User: An arginine on a loop of my target, an NlpC/P60 domain-containing protein from Sphingomonadales, faces a cluster of aspartates on a 69-residue minibinder. How do the two proteins fit together?

Target: MSVVAAAALRAVGTRFRLHGRGADGLDCVGLVALALQAGGHRGVVPTGYALRGGDVAMLDRMLVRVVGAAEPGDVLLMAVGPGQFHLGIRTAGGFVHADAGLRRVVERPGMPPWPLIGVWRMET

Starting binder: QKYSADFSFELVLEVMKESGFDIKDVDLDWFSEIMDEYGSKNPEVDAVWDSLSDDEFKSVFERVKDELN

In silico complex, binder last:
């Protein structure tokens, strides 16, 4: 299992908090940052809601854009509405994301139900 | 439950009115984010929001939608 995917799975059950970056709460950006940091990434973690507003350039600076199928540990960018984007971490069984409506980090089985905009992977 | 259902409803209703969003555009995910944002600035809002079970906050959201429509 990828270290990134394992870290995302360990975060399941963490309370959703807008702008959350730790054990007291995570949003989708915070979850991704936590998982990547466990995998050895040392880049700057964005603050606020920028990625939900569609700032794809930051992903391209931090990670490698993947061509082909998502693999465990990959960062998923999904379109959840007009001008609204969401992040998750691919796992063997599905994907992990911070779910605002459920108010916690969850794993959903299978591929995301939203259009997949792109997939990024931490460079080895 | 730490707060009465009517108190929780009235407080959430005031948050949604102050937010200025048209309730017809707000889904459950966005509602949760609005409540988190206002709670970050107002401890009473945060305390009420945290006290609601998953079923209770969905019920309050539906009640607020009914009131504002």
């Amino acid at each position: 299992m990828s270290v990134v995917a394992a870290a995302a799975l360990r975060a399941v059950g963490t309370r959703f908090r807008l702008h959350g970056r730790g054990a007291d709460g995570l949003d989708c950006v915070g979850l991704v940052a936590l998982a990547l940091q466990a995998g050895g990434h040392r880049g700057v973690v964005p603050t606020g809601y920028a990625l939900r507003g569609g700032d794809v350039a930051m992903l391209d600076r931090m990670l490698v854009r993947v061509v082909g199928a998502a693999e465990p540990g990959d960062v998923l960018l999904m379109a959840v509405g007009p001008g609204q984007f969401h992040l998750g971490i691919r796992t063997a069984g599905g994907f992990v994301h911070a779910d605002a409506g459920l108010r916690r980090v969850v794993e959903r089985p299978g591929m995301p139900p939203w259009p997949l905009i792109g997939v990024w992977r931490m460079e080895t | 439950q730490k707060y009465s259902a009517d108190f929780s409803f009235e407080l959430v209703l005031e948050v949604m009115k102050e937010s200025g969003f048209d309730i017809k555009d707000v889904d459950l995910d966005w509602f949760s984010e609005i409540m988190d944002e206002y709670g970050s600035k107002n401890p009473e809002v945060d305390a009420v929001w945290d006290s609601l079970s998953d079923d209770e906050f969905k019920s309050v959201f539906e009640r607020v939608k009914d009131e504002l429509n």

Advisor: That is target R17, which forms salt bridges with binder D36, D46 and D50. Binder helix 2 lies along target A100 and G101, while binder D54 in helix 4 pairs with target R103 and R104. Every structure and binding effect here is computed, so treat each as a plausible guess rather than a measurement. Each round is compared with the incumbent, the best design so far.

User: What does E33D do in binder helix 2?

Advisor: It is predicted to weaken binding. E33 rests against target F16, L18 and A100 and pairs with target R52, whereas the mutant cannot be placed reliably. Aspartate keeps the charge but may lack the reach.

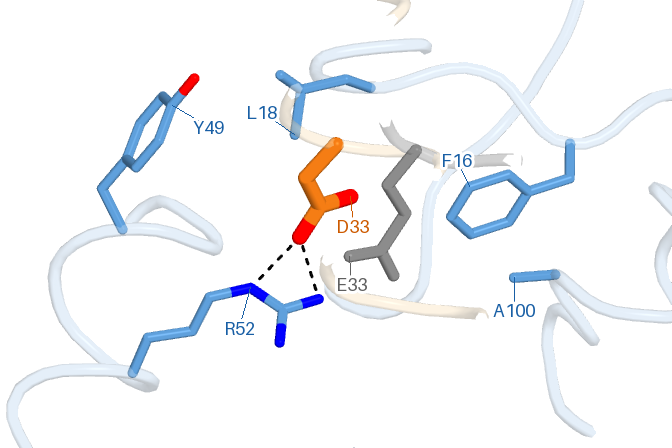
E33D near target F16, L18, R52 and A100, with the old side chain gray, the new one orange and target residues blue. Throughout, dashed lines are the polar contacts of just the one model drawn; some don't hold up in repeat predictions, and the text doesn't count them.

User: And E37N, a turn further along?

Advisor: Weaker binding is predicted again. E37 only grazes target L18 and H19, which does little to explain why the mutant has no dependable placement.

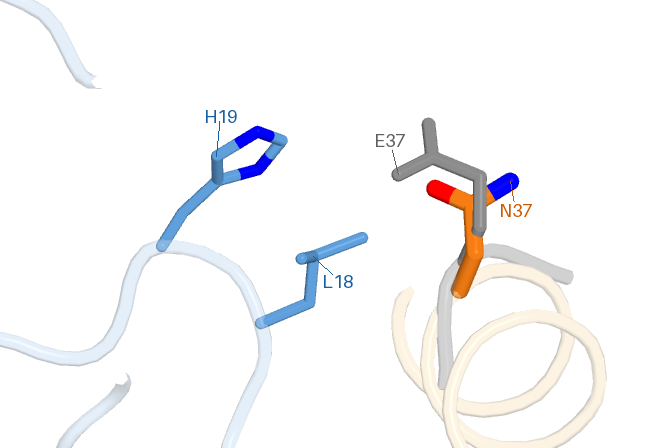
E37N beside target L18 and H19.

User: What about S53N, in the loop before helix 4?

Advisor: Predicted binding is about the same. Either side chain just brushes target R103. Binder D36 gains contact with target L18, but the starting design remains the incumbent.

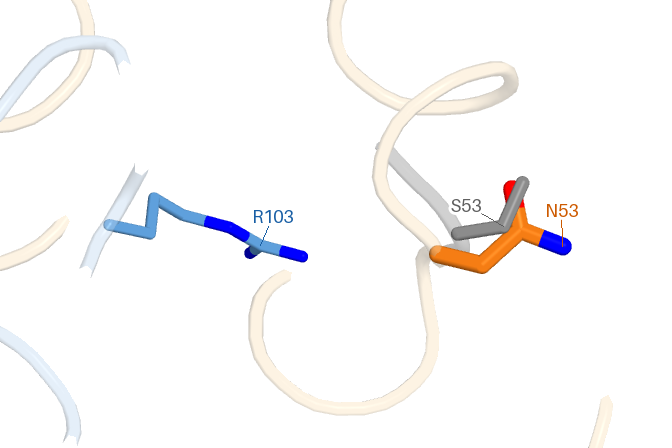
S53N beside target R103.

User: Suppose helix 2 takes L28K and D36S together?

Advisor: The pair leaves expected binding essentially unchanged and is not kept. Lysine lies against target G101 as leucine does. Serine keeps the hydrogen bond to the target's L18 backbone but gives up the packing and salt bridge with R17. Either that loss is tolerable here or the lysine offsets it.

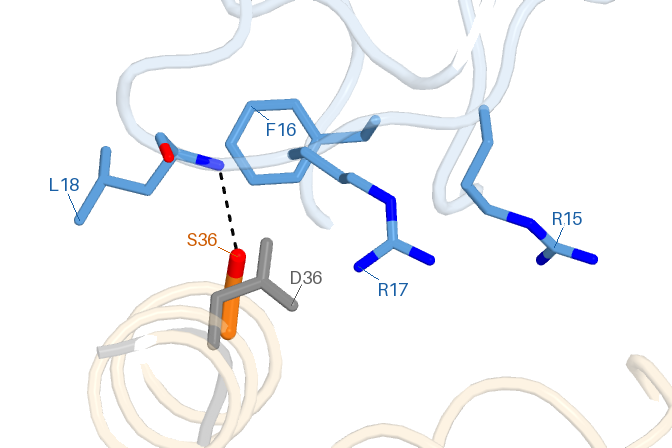
D36S with target R15, F16, R17 and L18.

User: How about S32G in the same helix?

Advisor: This mutation is predicted to strengthen binding and is carried forward. Serine hydrogen-bonds to the backbone of target A100, which glycine hardly contacts. However, binder D36 now meets target F16, and binder S53 gains a backbone hydrogen bond to target R103. Removing the side chain may let the binder settle differently.

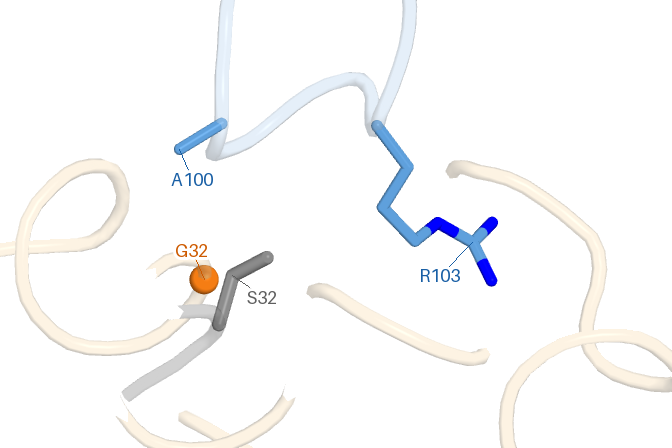
S32G with target A100 and R103.

User: And S40E, further down helix 2?

Advisor: It makes little difference to predicted binding, so serine stays. Serine touches target R17, while glutamate finds no lasting partner despite its complementary charge.

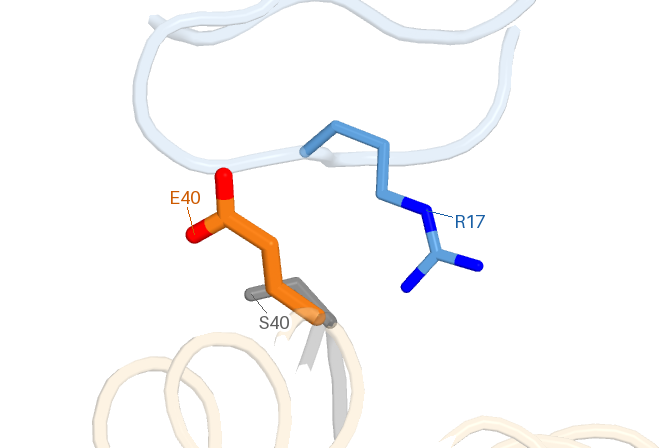
S40E beside target R17.

User: What if D36S comes with E44D in helix 3?

Advisor: Together they are predicted to weaken binding. Neither residue at binder position 44 holds a target contact, while serine again loses the salt bridge to target R17. That loss may matter more in this background, but the mutations are not separated.

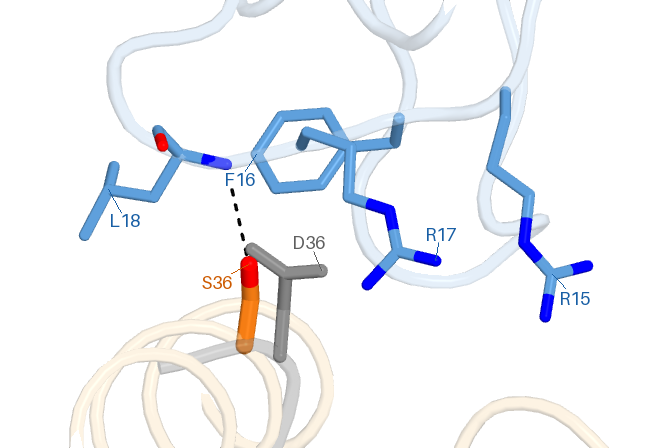
D36S among target R15, F16, R17 and L18.

User: What happens with D29Q and W30Q in helix 2?

Advisor: Binding is predicted to strengthen, and both join the incumbent. Binder D29 sits near the like charge of target D99. Neutral glutamine presumably relieves that repulsion, and it trades a hydrogen bond to the target backbone at G101 for bonds at A98 and A100. Binder Q30 hydrogen-bonds to target Q84, which tryptophan only skims. Either mutation could be responsible.

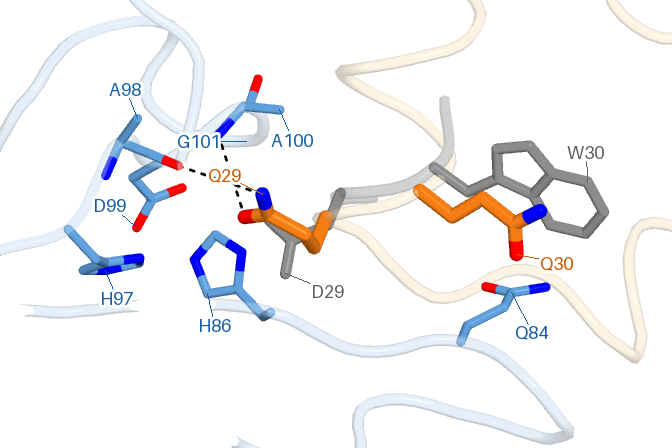
D29Q and W30Q with target Q84, A98, D99, A100 and G101.

User: What does D36M do?

Advisor: It is predicted to weaken binding sharply, and no reliable complex emerges. Aspartate pairs with target R17 and hydrogen-bonds to the backbone of target L18. Nonpolar methionine is probably a poor substitute in both roles.

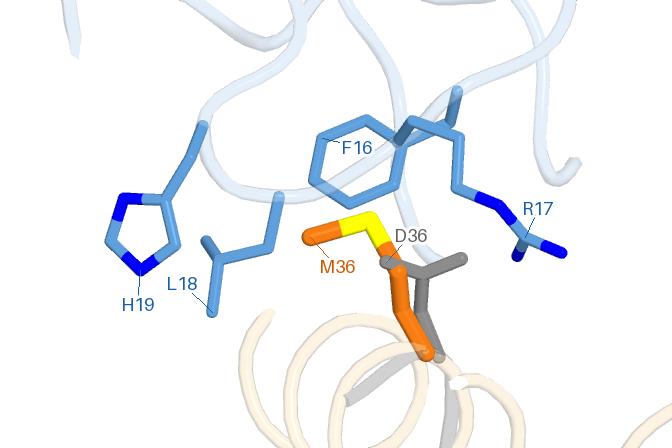
D36M, laid onto the earlier design's pose, near target F16, R17, L18 and H19.

User: And Q30E with D46S in helix 3?

Advisor: Much weaker binding is expected. Binder E30 swaps the hydrogen bond with target Q84 for a salt bridge to target R52, while binder E33 loses its own bridge there, suggesting competition. Serine at binder position 46 gives up the bridges to target R15 and R17. Both changes could hurt.

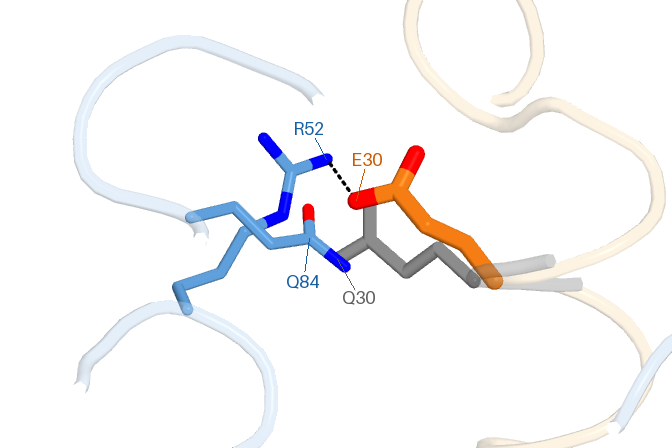
Q30E with target R52 and Q84.

User: How does D27N fare, in the loop before helix 2?

Advisor: It is predicted to strengthen binding and is kept. Aspartate makes only glancing contact with target V80 and W114. Asparagine bonds to the V80 backbone, plausibly because its amide can donate a hydrogen bond. Binder Q29 also shifts a hydrogen bond from target A98 to D99.

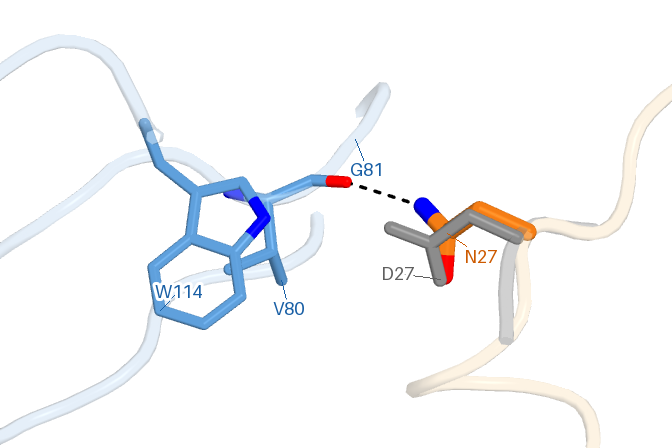
D27N near target V80, G81 and W114.

User: What about D36M on this incumbent?

Advisor: Once more, predicted binding weakens greatly. The aspartate's contacts with target F16, R17 and L18 give way to an uncertain placement, so the new asparagine does not appear to compensate.

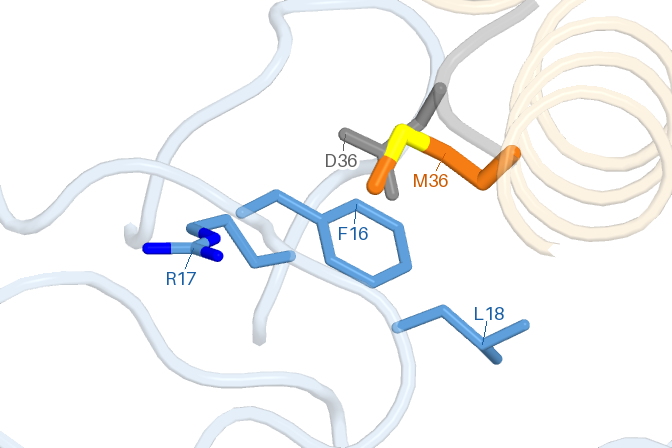
D36M with target F16, R17 and L18.

User: And L28M together with D46E?

Advisor: The prediction is stronger binding, making this the new incumbent. Methionine still lies against target G101, and glutamate still bridges target R15 and R17. Longer, flexible side chains might fit more comfortably, but the unchanged contacts do not explain the gain.

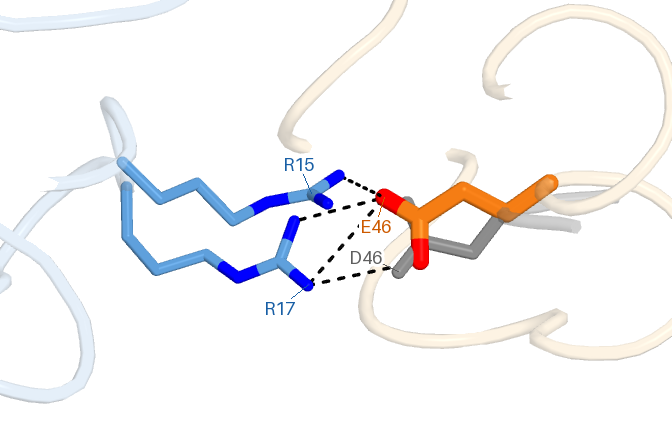
D46E with target R15 and R17.

User: What does F57V do in helix 4?

Advisor: Computed binding holds roughly level, and phenylalanine stays. Valine largely loses the ring's packing against target R103, while binder Q29 shifts from target D99 and W114 toward H86, A98 and A100. The ring seems dispensable here.

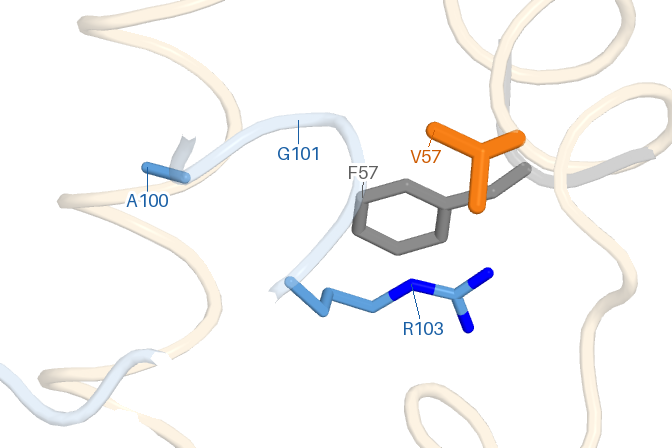
F57V near target A100, G101 and R103.

User: Then E46D with F57Q?

Advisor: This pair is predicted to weaken binding substantially. The shorter aspartate keeps target R17 but loses R15. Glutamine still rests on target R103, although binder Q29 lets go of target D99 and W114. Earlier incumbents reach both R15 and R17 with aspartate, so shortening may not be the whole cause.

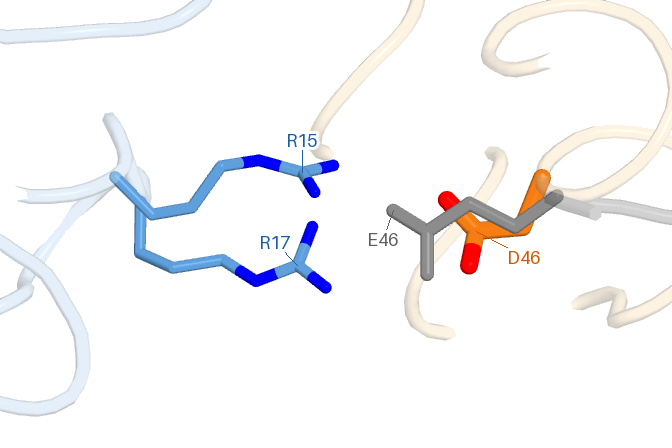
E46D beside target R15 and R17.

User: How about Q30L?

Advisor: Binding is expected to weaken. Glutamine both packs against target Q84 and hydrogen-bonds to it. Leucine's side chain cannot make that bond and scarcely reaches Q84, which likely accounts for the decline.

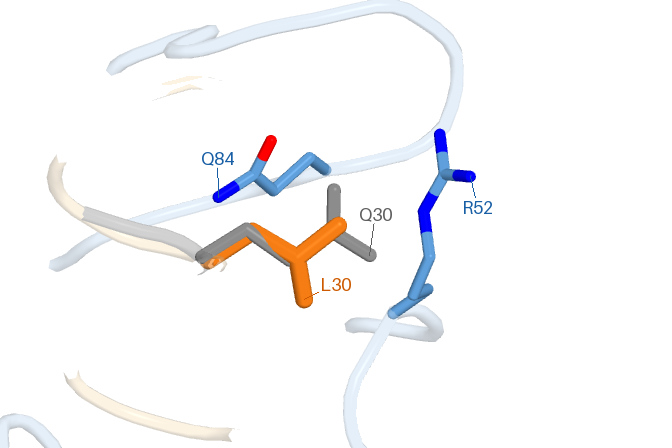
Q30L with target R52 and Q84.

User: And Q29N combined with D36S?

Advisor: A large weakening is predicted. The shorter asparagine keeps the bond to the target's A100 backbone but loses target D99 and W114, while serine again forfeits target R17. These losses may add up.

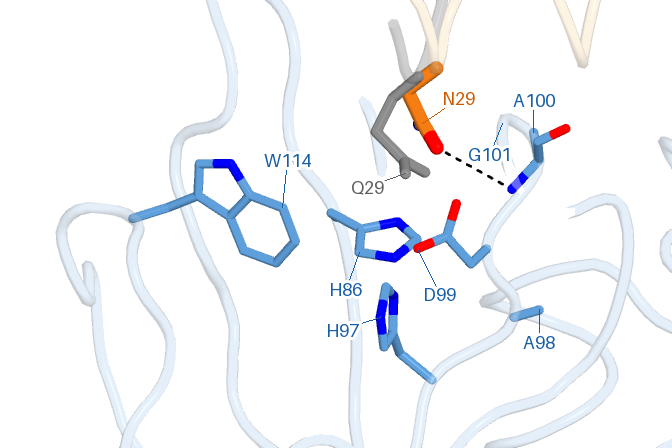
Q29N among target H86, D99, A100 and W114.

User: What about M28F with D36R?

Advisor: They are predicted to weaken binding severely, leaving no trustworthy arrangement. Phenylalanine may crowd target G101, where methionine fits, and arginine puts a positive charge where aspartate pairs with target R17. Repulsion is plausible, though neither mutation is isolated.

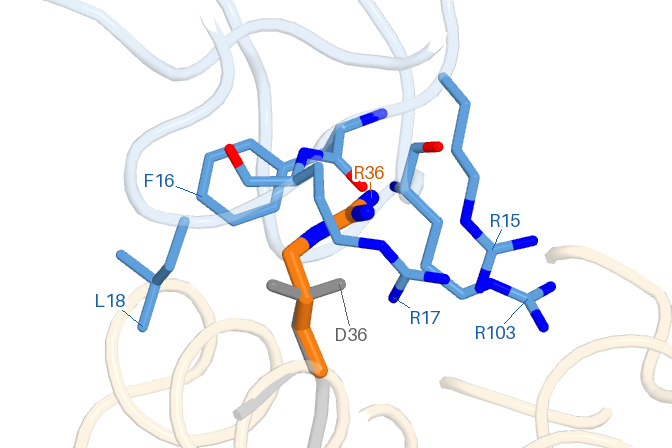
D36R, laid onto the earlier design's pose, near target R15, F16, R17 and L18.

User: Which design comes out best overall?

Advisor: The one carrying D27N, L28M, D29Q, W30Q, S32G and D46E. It is predicted to bind far more strongly than the start, with a confidently modelled interface.

Final binder: QKYSADFSFELVLEVMKESGFDIKDVNMQQFGEIMDEYGSKNPEVEAVWDSLSDDEFKSVFERVKDELN

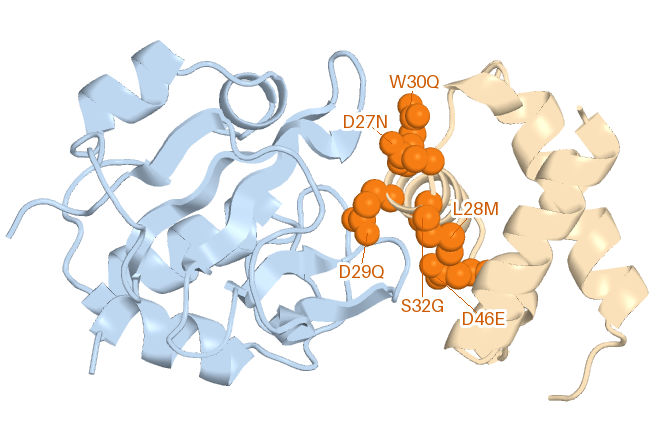
The final complex, with the target pale blue, the binder pale orange and side chains that differ from the start as orange spheres.

User: So what does this target want from a binder?

Advisor: The predictions favor acidic side chains facing its arginines: binder E33 at target R52, D36 at target R17, and E46 at target R15 and R17. Binder D50 and D54 add bridges to target R15, R103 and R104, and the binder backbone at W49, L52 and S53 holds target R103, though no round tests those contacts directly.

Near target V80, Q84 and D99, they favor neutral amides that can hydrogen-bond, namely binder N27, Q30 and Q29. They also prefer glycine at binder position 32, opposite target A100. Binder M28 against target G101 is favored only as part of a pair with E46, while positions 40, 53 and 57 each tolerate a substitution.

The predictions argue against shortening binder E33, or placing asparagine at 37, leucine at 30 or, above all, methionine at 36. Paired mutations also suggest avoiding a positive charge at 36, a shorter amide at 29 and loss of the acid at 46.